The target is a bacterial TfoX N-terminal domain-containing protein.

Target sequence: MSAKKTASAIPAAKLALYDRLLATDQGIERKGATIPYTSTNGKMFTYLSPTGDLRLRLPDEDRDAFMKKYRTKPVVQSDVVMKDWVGVPSALFARTAELKPYLAMSRAYAARLGTKKGPSATSSRPGRPPAARAPARRTTPSR

Starting nanobody, numbered sequentially like the target: QVQLVESGGGLVQPGRSLRLSCAASGYISGYDRLAWYRQAPGKQRELVASIILGVITFYADSVKGRFTISRDNGKNTVYLQMNSLKPEDTAVYYCNVGEKDYWGQGTQVTVSS

In silico complex, binder last:
């Protein structure tokens, strides 16, 4: 009998770090009272775990690079590996400037996911091209 | 657009169960957050239960262990199973999808002896 009861309230310090990160982009609204999260076009791009750990949604290549660089793990919830999601180590969560480009990347990714209606595994053709031109990837939405 | 119609409310005695349904037009499977809210007379609307990314659930403390949120993407429907109902659960219950506040018109639940 091992009752793993998590605290019901997210630590104020973790919420403050989250708000500081989100403030780097005035277009982002924090939602949710108990599970704080951000979303655009119906798709989430960040949330806090019940213990206040930051989770980010990233495209496959960027997620893999993030996990390698920061030695972090995929998010697992209720025995389900959550594709696209990566945990942010506590030490990195305090480094707002270092996280800012990743926040921007996750928001842009979620915006692309939300512009596709219906169940589609991929919106761009992943096809094995004879000579299909590769889509130009704009990783930095300038403005 | 998503249109939502709640059903399954009614008048029941304390200790009984009800299952609320929310039928949706449009793709609810494309939305990461689905929720049930309720509003009792004279009170602000409050979150009862949510399901996020298909796997992360939240329940208000007052309903935890008694209520279960679920979804059926094949039927485009969100459910709230409400067990061990109490008079303080009396409210209009609303289905919610997404951040743009897609809301149904609500279904009344009244728990009274």
């Amino acid at each position: 009998m091992s009752a793993k009861k998590t605290a019901s309230a997210i630590p104020a310090a973790k919420l403050a770090l989250y708000d500081r990160l989100l403030a780097t982009d005035q277009g982002i609204e924090r939602k949710g009272a108990t599970i704080p999260y951000t979303s655009t076009n119906g798709k989430m791009f960040t949330y806090l775990s019940p213990t206040g750990d930051l989770r980010l949604r990233l495209p496959d290549e960027d997620r893999d690079a993030f996990m390698k660089k920061y030695r972090t793990k995929p998010v697992v919830q209720s025995d389900v590996v959550m594709k696209d999601w990566v945990g942010v180590p506590s030490a990195l969560f305090a480094r707002t400037a270092e996280l800012k480009p990743y926040l921007a990347m996750s928001r842009a990714y979620a915006a692309r996911l939300g512009t596709k209606k219906g169940p589609s595994a991929t919106s761009s053709r992943p096809g094995r091209p004879p000579a299909a031109r590769a889509p130009a990837r704009r990783t930095t939405p300038s403005r | 657009q998503v249109q939502l119609v709640e059903s399954g409310g009614g008048l029941v005695q304390p200790g009984r169960s009800l299952r609320l349904s929310c039928a949706a037009s449009g793709y609810i499977s494309g939305y990461d957050r689905l929720a049930w809210y309720r509003q009792a007379p004279g009170k602000q609307r409050e979150l009862v239960a949510s399901i996020i990314l298909g796997v992360i659930t939240f329940y208000a403390d007052s309903v935890k262990g008694r209520f279960t949120i679920s979804r059926d993407n094949g039927k485009n429907t969100v459910y709230l199973q409400m067990n061990s109902l109490k008079p303080e659960d009396t409210a209009v219950y609303y289905c919610n999808v997404g951040e743009k506040d897609y809301w149904g018109q609500g279904t009344q639940v009244t728990v009274s002896s």

All structures and binding changes described here are computed predictions, not measurements.

The first variant was I52Y/E99D. In the binder's CDR2, I52 rested against target I35 and M44, while E99 in CDR3 lay against target K31 and hydrogen-bonded to Y37. The variant outperformed the starting design in silico, and both swaps were kept. Y52 preserved the old contacts and also reached target Y37, while the shorter D99 sat against K31 and Y37 without the hydrogen bond. The ring's broader nonpolar surface may have helped, although neither swap was tested alone.

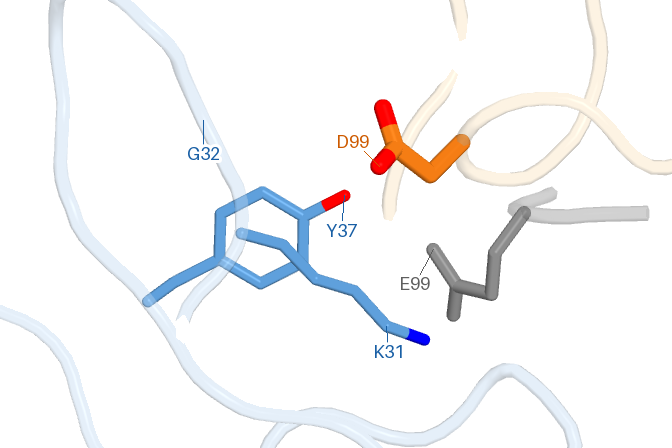
E99D near target K31, G32 and Y37, with the old side chain gray, the new one orange and target residues blue. Throughout, dashed lines are the polar contacts of just the one model drawn; the text goes by what most predictions agree on, which may be fewer bonds.

L53G/I56T altered two CDR2 residues: L53 nestled among target M44, Y47, M82 and W85, and I56 touched Y47 and Q77. Predicted affinity was far lower than for the best design so far. The model found no reliable binding arrangement. Removing the leucine side chain and making its neighbor smaller and more polar probably left this hydrophobic patch poorly covered.

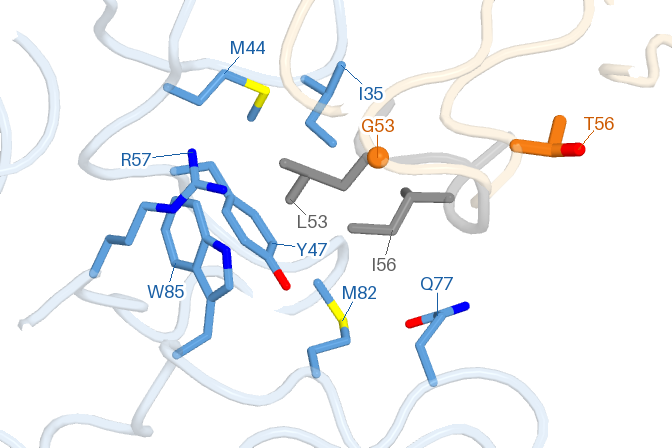
L53G/I56T laid onto the earlier pose, with target M44, Y47, Q77, M82 and W85 among the residues drawn.

In Y27K/D99A, the binder gave up a CDR1 tyrosine that lay against target K117 and the aspartate beside target K31 and Y37. The pair was expected to hurt badly. The binder shifted, K27 found no stable partner, and A99 only grazed K31 and Y37. Both swaps made the binder more positive near target lysines, a plausible penalty on top of the lost contact.

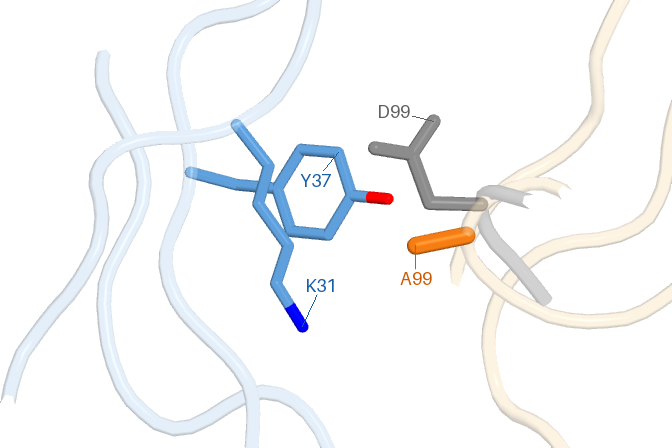
D99A with target K31 and Y37, the old binder laid onto the new pose.

G30Y put a ring on a CDR1 glycine that had only brushed target N41, G42 and K43. This variant underperformed by a wide margin in silico. The binder moved, and Y30 made no lasting contact. The loop probably had too little room there for a bulky side chain.

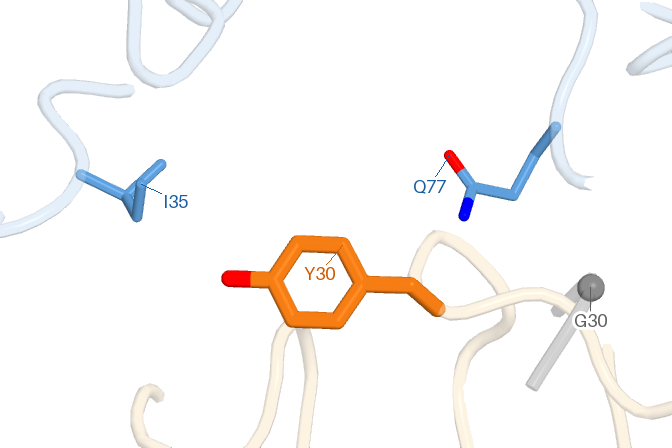
G30Y with target I35 and Q77, the old binder laid onto the new pose.

G30L/Y31W changed the same glycine along with binder Y31, which leaned on target G42. Against the best design so far, predicted affinity fell sharply. No dependable pose emerged. Two enlarged residues may have crowded the loop where it approached the target backbone.

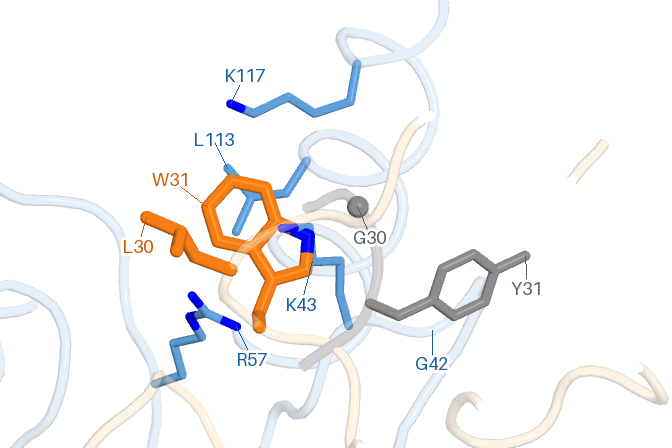
G30L/Y31W laid onto the earlier pose, near target G42, K43, R57, L113 and K117.

G30K/Y31N placed polar residues at those two binder positions facing target N41 to K43. These swaps were expected to hurt greatly, and the model could not place the binder with confidence. Lysine would bring length and positive charge near target K43, while asparagine would give up the ring over G42. Either could have been responsible.

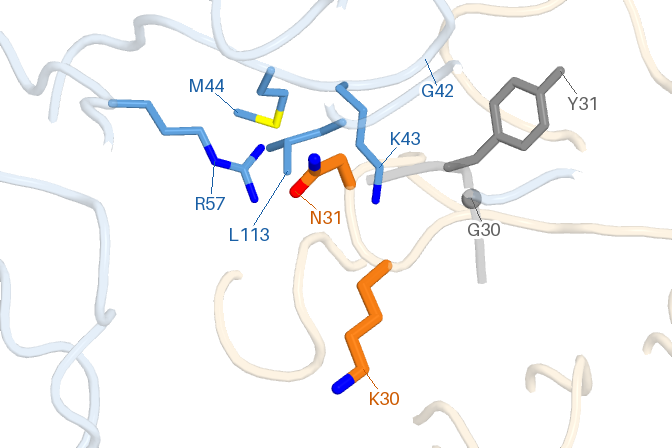
G30K/Y31N laid onto the earlier pose, near target G42, K43, M44, R57 and L113.

D32G/F58Y involved CDR1 and CDR2. Binder D32 formed salt bridges with target K43 and R57, lay against K43 and M44, and hydrogen-bonded to the M44 backbone, while its own backbone paired with that of G42. Binder F58 touched target T34. Predicted affinity was much lower, and the binding mode became uncertain. Losing the carboxylate seemed more disruptive than adding a hydroxyl, but this pair could not separate the two.

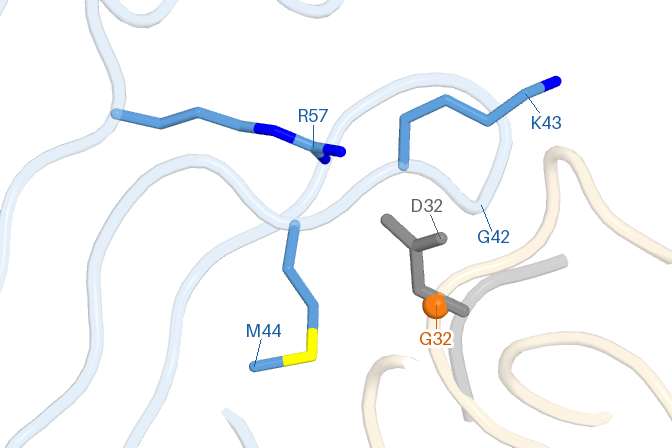
D32G with target G42, K43, M44 and R57.

Y52G/V55A trimmed two CDR2 side chains. Y52 had covered target I35, Y37 and M44, and V55 had met Q77, V80 and M82. In silico, the variant greatly underperformed the best design so far. It had no well-defined pose, probably because too little nonpolar surface remained to seat the loop.

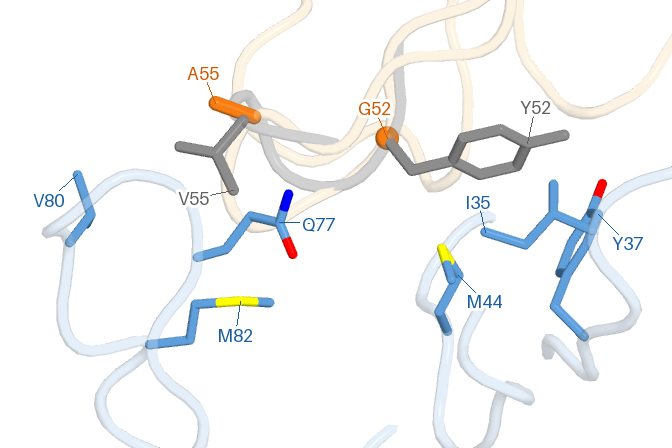
Y52G/V55A laid onto the earlier pose, with target I35, Y37, M44, Q77, V80 and M82.

S29N replaced a CDR1 serine that made only glancing contact with target K43. Predicted affinity was essentially unchanged, and the swap was not kept. The binder shifted and N29 had no consistent partner, suggesting that this side chain contributed little at that stage.

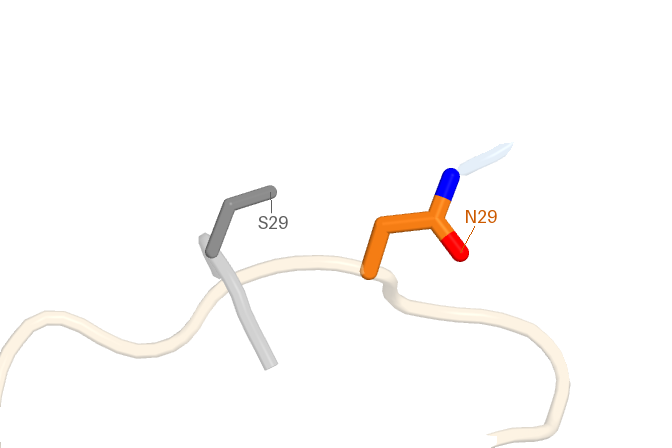
S29N, with the old binder laid onto the new pose and no target residue close enough to draw.

D32G was then tried alone, removing the binder carboxylate that engaged target K43, R57 and the M44 backbone. It was expected to hurt severely, and no trustworthy complex was modelled. This swap was therefore enough to account for the result of D32G/F58Y, leaving the effect of F58Y unknown. The aspartate probably anchored CDR1 by satisfying two positive charges and a backbone amide at once.

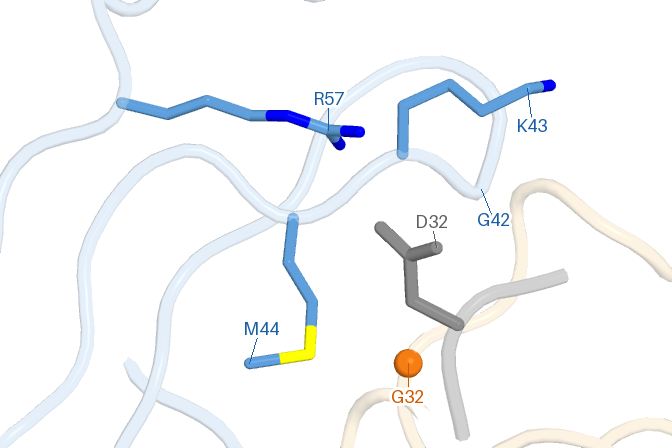
D32G alone, with target G42, K43, M44 and R57.

D99W exchanged the small CDR3 acid beside target K31 and Y37 for a large aromatic residue. Computed affinity dropped steeply. The binder adopted a different pose, with W99 against target P59, M105, A108 and R112 and hydrogen-bonded to D62. These contacts belonged to another site and did not make up for the move. The original site may have suited neither the added bulk nor the missing charge.

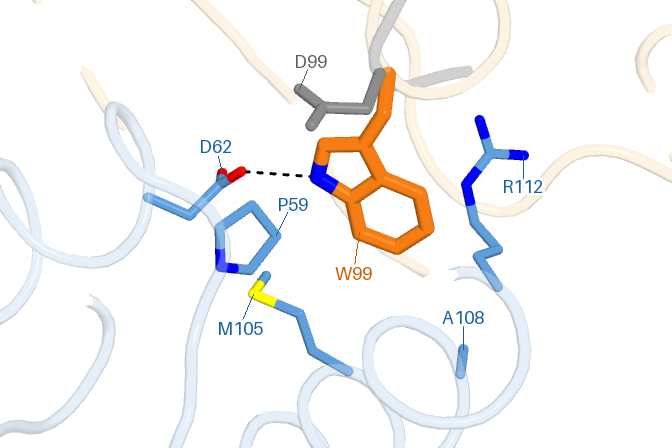
D99W with target P59, D62, M105, A108 and R112, the old binder laid onto the new pose.

I28Y/G30S changed two CDR1 residues: I28 had no regular contact with the target, and G30 skimmed N41 to K43. This variant outperformed the best design so far in silico and took its place. In a shifted pose, Y28 hydrogen-bonded to target N41 and lay against N41, T115 and K116, while S30 hydrogen-bonded to K43. Binder Y27 also gained a backbone pairing with target K117. Serine was probably small enough to fit where larger residues had not, though the credit belonged to the pair.

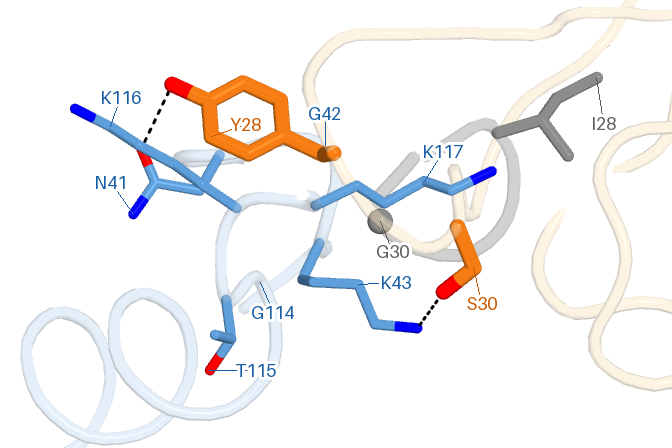
I28Y/G30S with target N41 to K43 and G114 to K117, the old binder laid onto the new pose.

R33Y replaced the CDR1 arginine that rested on target Y37. The swap was expected to help and was carried forward. Y33 touched the same residue, so no new partner explained the gain. An aromatic ring may have fitted Y37 better, or removing a positive charge may have suited this lysine-rich surface.

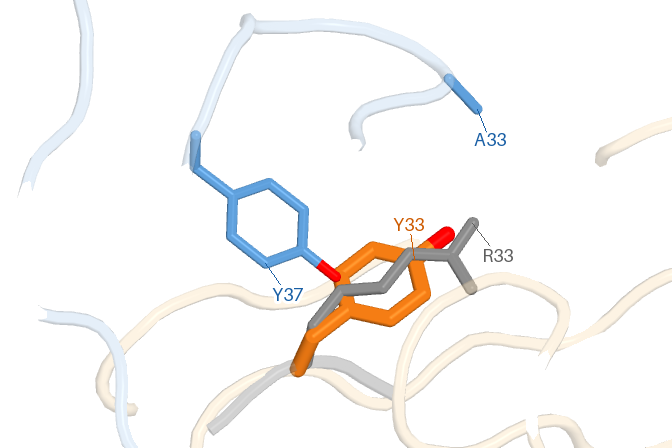
Binder R33Y with target A33 and Y37.

S50H enlarged a CDR2 residue that had lightly touched target T34. Predicted affinity was lower than for the best design so far. H50 made fuller contact with T34, but the binder shifted and lost hydrogen bonds that were by then in place: binder Y52 to target T34, and the backbone pairings of binder Y27 and S29 with target K117 and T115. The added contact apparently cost more than it returned.

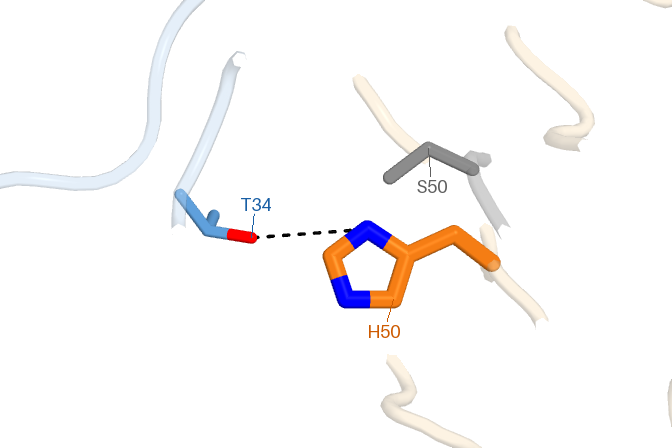
S50H with target T34.

S29G/G98E removed the CDR1 serine that hydrogen-bonded to target T115 and added an acid at a CDR3 glycine that had grazed target K31 and Y37. The variant performed about equally in silico and was not adopted. As the pose shifted, E98 hydrogen-bonded through its backbone to target K31 and also bonded to the G42 backbone. G29, however, only brushed target G114 and K116, and the binder lost both the Y27 pairing with K117 and a salt bridge from its D101 to K31. Gains and losses may have cancelled.

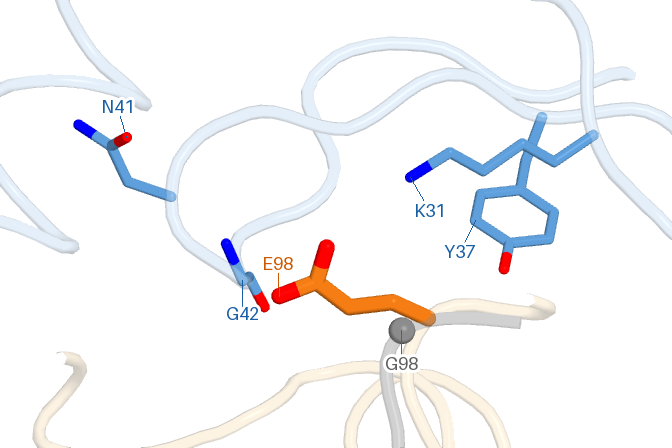
G98E with target K31, Y37, N41 and G42.

G26Q/L53Y changed a CDR1 glycine at the fringe of target K117 and the CDR2 leucine among target M44, Y47, M82 and W85. Predicted affinity was far lower. Q26 added no real contact, while Y53 kept M82 and W85 but traded M44 and Y47 for R57. In the shifted pose, binder Y52 gained a hydrogen bond to the target I35 backbone, but Y28 left target N41 and Y27 lost its pairing with K117. The larger ring probably fitted the leucine's pocket poorly, although an effect of G26Q could not be excluded.

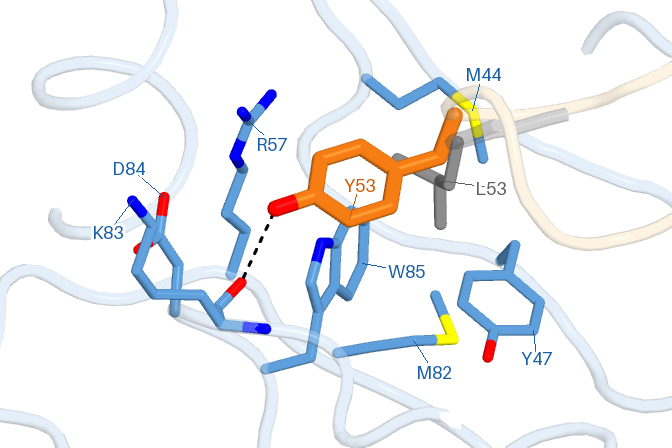
L53Y with target M44, Y47, R57, M82, K83, D84 and W85.

The best design overall carried I28Y/G30S/R33Y/I52Y/E99D. It far outperformed the starting nanobody in silico, and its interface was modelled with confidence.

Final sequence: QVQLVESGGGLVQPGRSLRLSCAASGYYSSYDYLAWYRQAPGKQRELVASIYLGVITFYADSVKGRFTISRDNGKNTVYLQMNSLKPEDTAVYYCNVGDKDYWGQGTQVTVSS

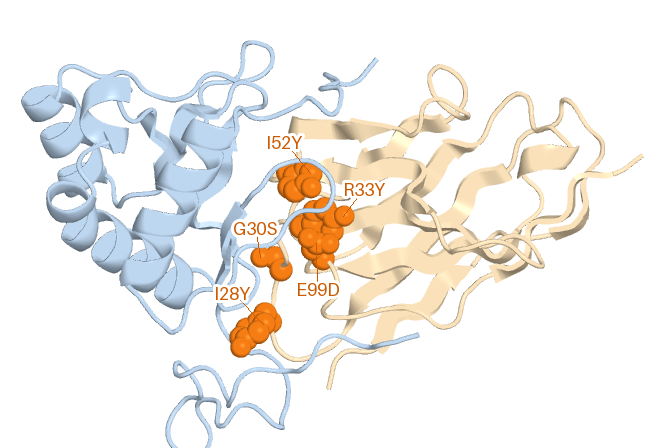
The whole final complex, with the target pale blue, the binder pale orange and side chains that differ from the start as orange spheres.

The predictions favored a binder that paired an acidic anchor with a well-fitted hydrophobic loop. The clearest requirement was aspartate at binder position 32, facing target K43, R57 and the M44 backbone. In CDR2, medium-sized aliphatic residues at 53, 55 and 56 covered the target patch of M44, Y47, Q77, M82 and W85, while aromatic residues at 52 and 58 lay along T34 and I35. Tyrosines at binder 33 and 52 suited target Y37.

Around that core, the predictions favored tyrosines at binder 27, 28 and 31 and a small serine at 30, with CDR1 hydrogen-bonding to target N41, K43, T115 and K117. In CDR3, aspartates at 99 and 101 complemented the target loop from K31 to A33. They argued against removing the acid at 32, placing large side chains at 30, 50 or 99, and adding positive charge near the target's lysines. Variants that trimmed the CDR2 hydrophobic residues or enlarged L53 also fared poorly, although those warnings, like the one on positive charge, rested on paired swaps.